# Side-chain swaps in a minibinder for phosphoribosylpyrophosphate synthetase

A loop leucine, with a serine beside it and two acidic strand residues nearby, marked this site on phosphoribosylpyrophosphate synthetase from Flavobacteriales. A 76-residue minibinder met the site mainly through four strands. All structures and binding outcomes here came from computation, not experiment.

Target sequence: MNLQDLRKFDTVVEAQAALRESGYAEEFDTKEGKVYALSSQKEYQPEELKIVADARFEGMSNPSDNMVLYVIEAKDGVKGTMLDNMGGSESAQDPELLKKIPMDKNEGSK

Starting binder: SMRLVRIEGDLDEFRKKAKTEEEIRREIARIVEERLGIRVPPAMLHEILIISKNPIVATIQVGGYVVKVILKPPPR

Predicted complex (target, then binder):
């Protein structure tokens, strides 16, 4: 799947489902200074991951409450996604930890 | 607006109530309704993305929320 196609989905969950079919089947969260793969429960340091694409999903009325879907690849070959709030006062993920994850974006980051 | 919410819970208690795929989807929806005070229409059951069944990891978008449901066995 072309990562530019992520922006064509109506909902973030539809985008996750499509990414899962393309091999991005894990879901990552941040907690206590670490990144966790929710299915396997494996812990990762941020340097073991890379963000290869992102897509923004806007709400109906207020862009400050929009979501970002990150597409992530791990050095061990695990692929998945991570969801975060965009621009809100309460982040769903640890922003200092996210800053440490290398980005390897190609032309598809829009 | 969309808000990301995590709902965590006990997989063992969940499994007492839900065995089949359809039961799992209905129980996930019930948990979301209870915790968020919103309605999950029956048509939305097929829109739930089940990422894992052991632990349960699922995502649903409903009522202005994107909800991550995470149900793990208790420690030990």
């Amino acid at each position: 799947m072309n990562l530019q196609d992520l922006r064509k989905f109506d909902t973030v969950v539809e985008a996750q489902a499509a990414l899962r079919e393309s091999g991005y089947a894990e879901e990552f969260d941040t907690k206590e200074g670490k990144v966790y793969a929710l299915s396997s429960q494996k812990e990762y340091q941020p340097e073991e991951l890379k963000i290869v694409a992102d897509a923004r999903f806007e709400g109906m009325s207020n862009p400050s409450d929009n979501m970002v879907l990150y597409v992530i690849e791990a050095k061990d070959g695990v692929k998945g996604t991570m969801l975060d709030n965009m621009g809100g006062s309460e982040s769903a993920q640890d922003p200092e930890l996210l800053k440490k994850i290398p980005m390897d974006k190609n032309e598809g980051s829009k | 607006s969309m808000r990301l919410v995590r709902i965590e819970g006990d997989l063992d208690e969940f499994r007492k109530k839900a065995k089949t795929e359809e039961e799992i989807r209905r129980e996930i929806a019930r948990i979301v309704e209870e915790r968020l005070g919103i309605r999950v229409p029956p048509a939305m059951l097929h829109e739930i993305l089940i990422i894992s069944k052991n632990p349960i990891v699922a995502t649903i978008q409903v009522g202005g929320y994107v909800v991550k449901v995470i149900l793990k066995p208790p420690p030990r």

Each mutant was made from, and compared with, the running best, initially the starting binder. Swapped positions always belong to the binder.

## K to R at position 68

The predicted effect was negative. On the fourth strand, K68 had formed salt bridges with target E27 and D29. Arginine kept both but traded contact with target L83 for L38, suggesting that preserving the charge was not enough.

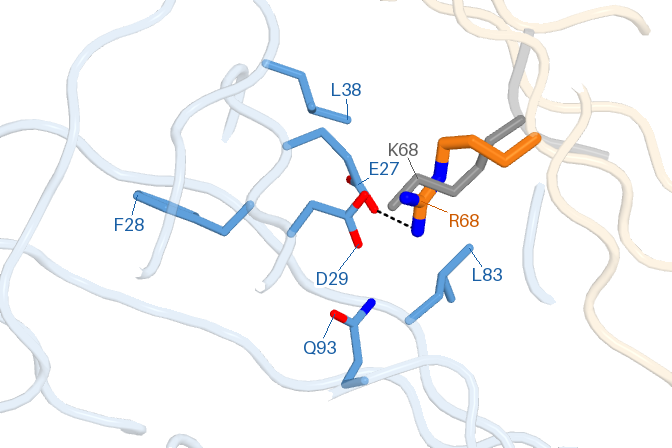
K to R at position 68 near target E27, D29, L38 and L83, with the old side chain gray, the new one orange and target residues blue. The close-ups each come from a single predicted structure, whose polar contacts are dashed; the text follows the consensus of the predictions, so the two can differ.

## L to M at position 49

Computed binding went down. On the second strand, L49 had rested against target helix residues Q16 and A17, and methionine also reached R20. Its flexibility may have been a cost, as may a new approach between two positive charges, binder K72 and target K31.

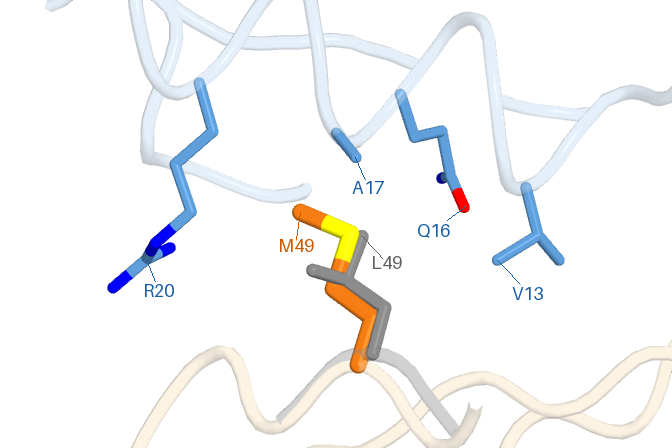
L to M at position 49, with target Q16, A17 and R20.

## T to A at position 59

Predicted binding was essentially unchanged, and the swap was not kept. Threonine on the third strand had leaned on target V13, whereas alanine only grazed V13 and Q16. The threonine contact apparently contributed little.

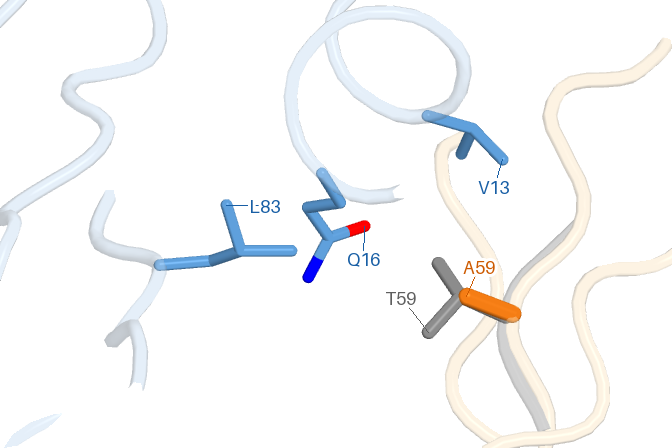
T to A at position 59, with target V13, Q16 and L83.

## K to L at position 72

This swap brought a predicted gain and gave a new running best. The fourth-strand lysine had hydrogen-bonded to target Q41, which leucine merely brushed. Removing a positive charge from the vicinity of target K31 may have outweighed the lost bond.

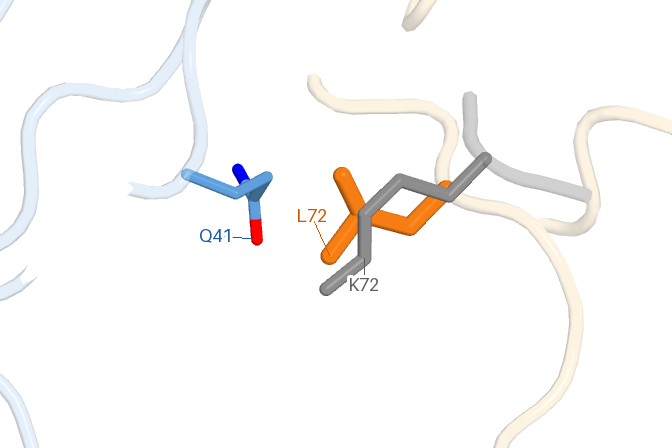
K to L at position 72, with target Q41.

## P to Q at position 55

The predicted loss was large. P55 had sat against target S39 from a binder loop, but the mutant could not be placed reliably, leaving its contacts unknown. Proline restricts the backbone and may have held this loop in shape.

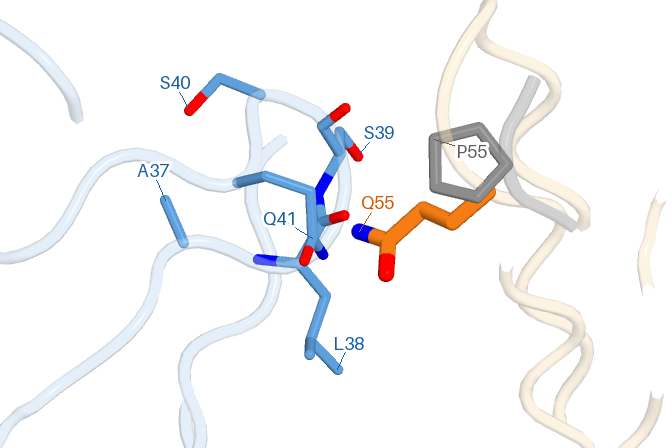
P to Q at position 55, laid onto the earlier design's pose, with target L38, S39 and Q41.

## V to I at position 57, T to V at position 59 and I to L at position 60

Computed binding went up, and all three third-strand swaps entered the running best. I57 kept valine's contact with target L38, offering more nonpolar surface. V59 gave up the hydrogen bond threonine had made to target Q16 in the running best, lightly touching V13, Q16 and L83. Position 60 still skimmed target V13. No single swap could be credited.

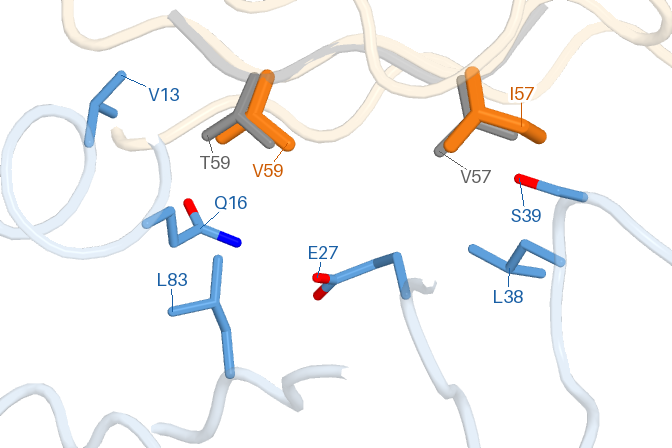
V to I at position 57 and T to V at position 59, with target V13, Q16, L38 and L83.

## R to K at position 3, V to T at position 59 and L to R at position 72

This mutant was predicted to bind far more weakly. Position 3, on the first strand, lost its salt bridge to target E90. T59 regained closer contact with target V13 and Q16, while R72 lay against target Q41 and hydrogen-bonded to the L38 backbone. The lost bridge or the restored charge at 72 may have been responsible.

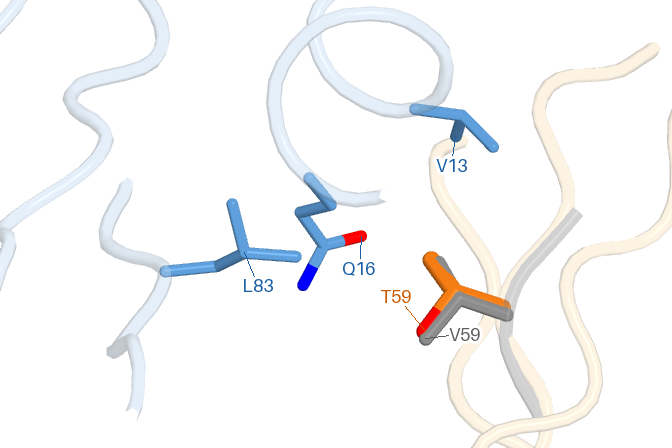
V to T at position 59, with target V13, Q16 and L83.

## S to Y at position 1

The result was a predicted loss. The terminal serine had hydrogen-bonded to target D65, and tyrosine only rested against it. An aromatic ring was plausibly a poorer partner for the carboxylate than a small hydroxyl.

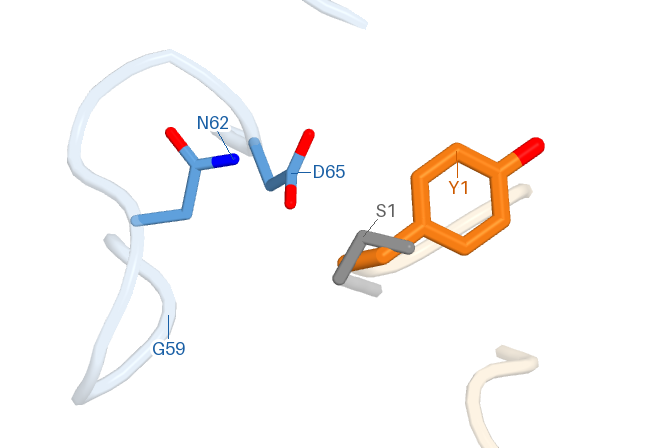
S to Y at position 1, with target G59, N62 and D65.

## I to F at position 57

Computed binding fell sharply. Phenylalanine kept the contact with target L38 and reached E27. However, binder R6 lost its hydrogen bonds to target Q93 and the A92 backbone, and binder S52 left target S39. The bulky ring may have shifted the binder's seating.

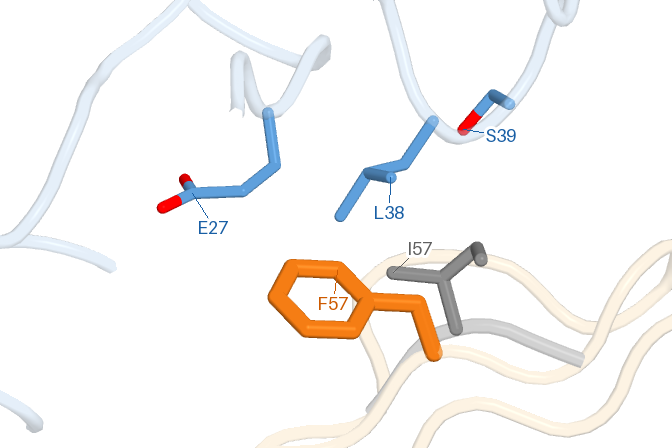
I to F at position 57, with target E27, L38 and S39.

## R to Y at position 3, I to L at position 57 and K to A at position 68

The predicted effect was strongly negative. Y3 exchanged the salt bridge to target E90 for contact with N85. L57 touched target L38 and S39, while binder S52 lost S39. A68 gave up lysine's bridges to target E27 and D29 and its hydrogen bond to the F28 backbone, with no lasting replacement. These costs could not be separated.

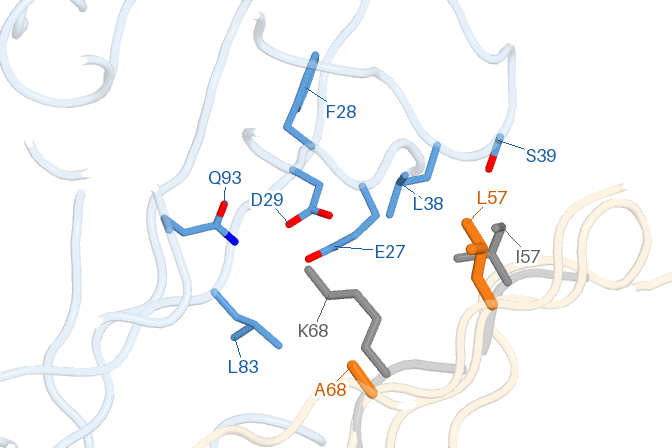
K to A at position 68 and I to L at position 57, with target E27, D29, L38 and S39.

## P to Y at position 55

A large predicted loss followed. Tyrosine still met target S39, but binder L72 lost target Q41. Together with the glutamine mutant, this suggested that proline's shape mattered more than simply touching S39.

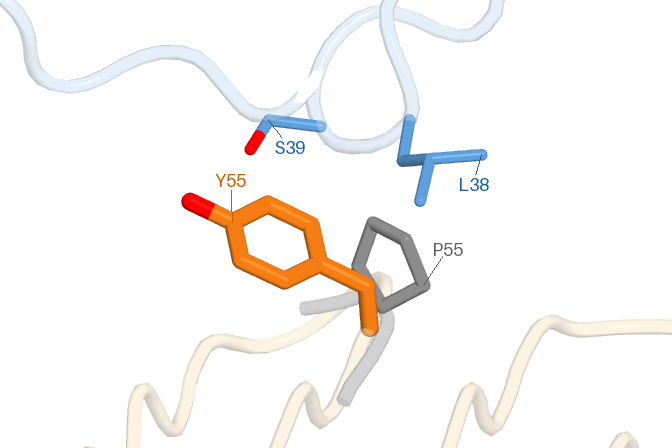
P to Y at position 55, with target L38 and S39.

## E to Q at position 47

The predicted effect was neutral, and glutamate stayed. Both residues only grazed target V13 from the third helix, so charge here seemed unimportant.

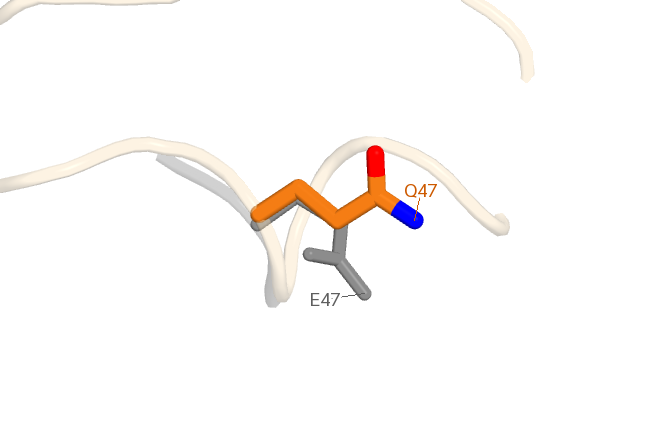
E to Q at position 47, with no target residue close enough to be drawn.

## M to H at position 2, R to V at position 6 and I to E at position 51

Computed binding went down steeply. H2 lost methionine's close fit against target F57 and M67. V6 abandoned the first-strand arginine's salt bridge to target D29 and hydrogen bonds to A92 and Q93. On the second strand, E51 kept the backbone hydrogen bond to target R20 but brought negative charge beside E27. Each change was a plausible liability.

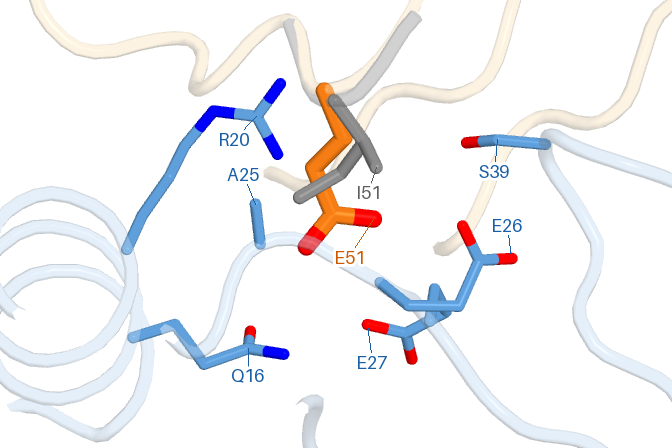
I to E at position 51, with target R20 and E27.

## V to K at position 59

The mutant was predicted to bind more weakly. Where valine had made light contacts, lysine hydrogen-bonded to target Q16 and formed a salt bridge with E27. Yet binder L4 lost target M67, and binder R6 lost its bonds to target A92 and Q93. Accommodating the long side chain may have displaced the first strand.

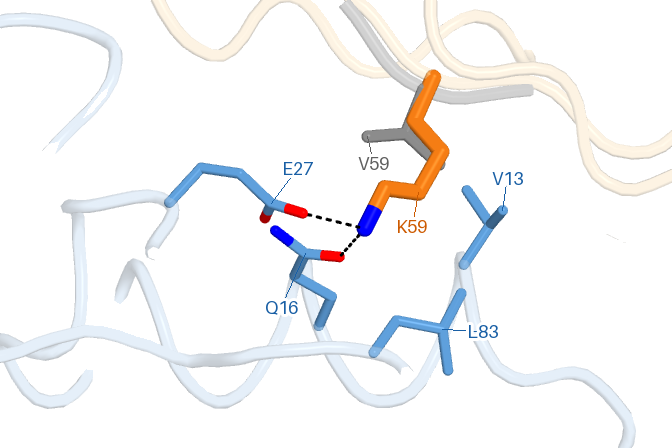
V to K at position 59, with target V13, Q16 and E27.

## P to I at position 55, L to M at position 60 and L to F at position 72

Together these swaps produced a large predicted loss. I55 and F72 both met target L38, leaving S39 and Q41 respectively, while M60 still skimmed target V13. Binder R6 again lost its hydrogen bonds to target A92 and Q93. Removing proline was a likely contributor, given the single swaps there.

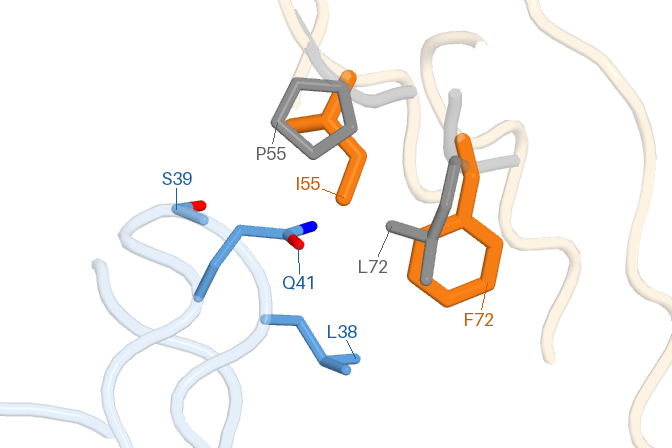
P to I at position 55 and L to F at position 72, with target L38, S39 and Q41.

## S to N at position 1, R to N at position 6 and I to W at position 51

The predicted effect was heavily negative. N1 lost the hydrogen bond to target D65, and N6 reduced arginine's network to a hydrogen bond with target D29. W51 spread across target Q16, R20, A25 and E27, while the backbone bond to R20 passed to binder I50. The added surface apparently did not offset the losses.

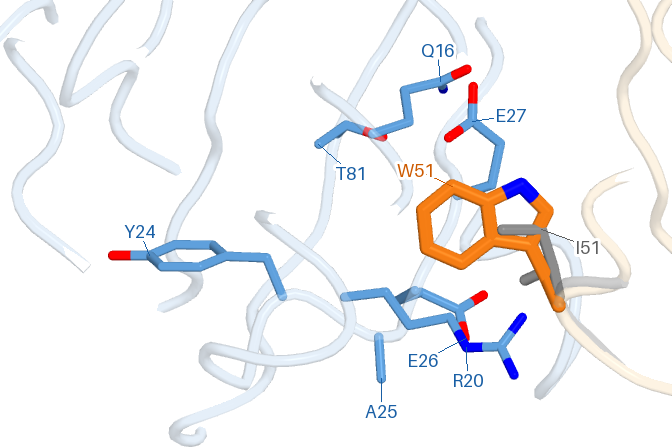
I to W at position 51, with target Q16, R20, A25 and E27.

## K to L at position 68

This mutant was predicted to bind more tightly and became the running best. Leucine surrendered the salt bridges to target E27 and D29 and the bond to the F28 backbone, settling against L38. Binder M2 gained backbone hydrogen bonds with target D65 and N85, and binder E8 formed a salt bridge with target K31. Arginine had also reached L38, so that contact alone was no explanation; a compact nonpolar side chain may have let the whole binder sit better.

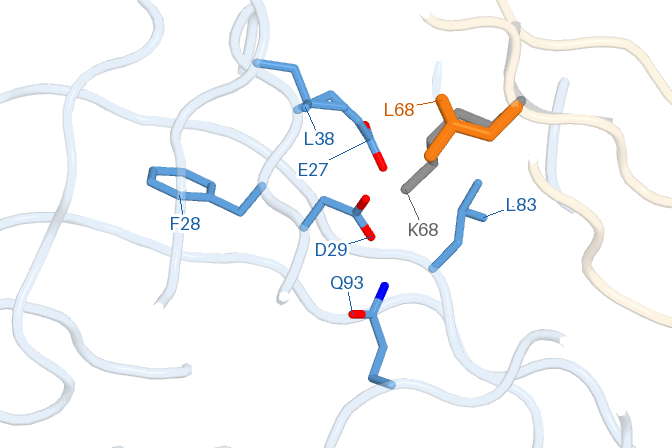
K to L at position 68, with target E27, F28, D29 and L38.

## The resulting design

The best design overall carried I57, V59, L60, L68 and L72. It was predicted to bind far more tightly than the start, with a confidently modelled interface.

Final binder: SMRLVRIEGDLDEFRKKAKTEEEIRREIARIVEERLGIRVPPAMLHEILIISKNPIIAVLQVGGYVVLVILLPPPR

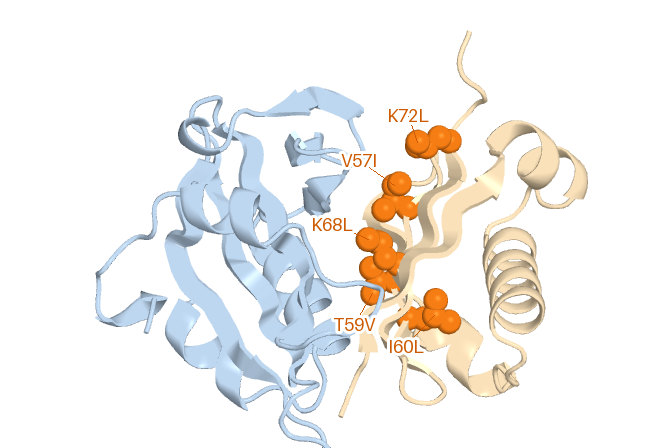
The final complex, with the target pale blue, the binder pale orange and side chains that differ from the start as orange spheres.

## What the target wants from a binder

The predictions favored medium-sized aliphatic side chains around target L38, supplied by binder I57, L68 and I70, with L72 against target Q41. Binder M2, L4, V59 and V66 covered the nonpolar surface of target M67, L83 and V12. Leucine was preferred at 49, against the target helix, and proline at 55, beside target S39.

Among polar residues, the predictions favored serine at 1 near target D65. They also supported keeping R6, paired with target D29 and Q93, and R3, although both arginines were replaced only alongside other swaps. Position 47 tolerated losing its charge.

The changes to avoid, by prediction, were replacing P55, placing aromatic rings at 1 or 57, and putting positive charge at 59, 68 or 72. At 59 and 68, salt bridges to the target's acidic strand were worth less in the models than a compact nonpolar fit.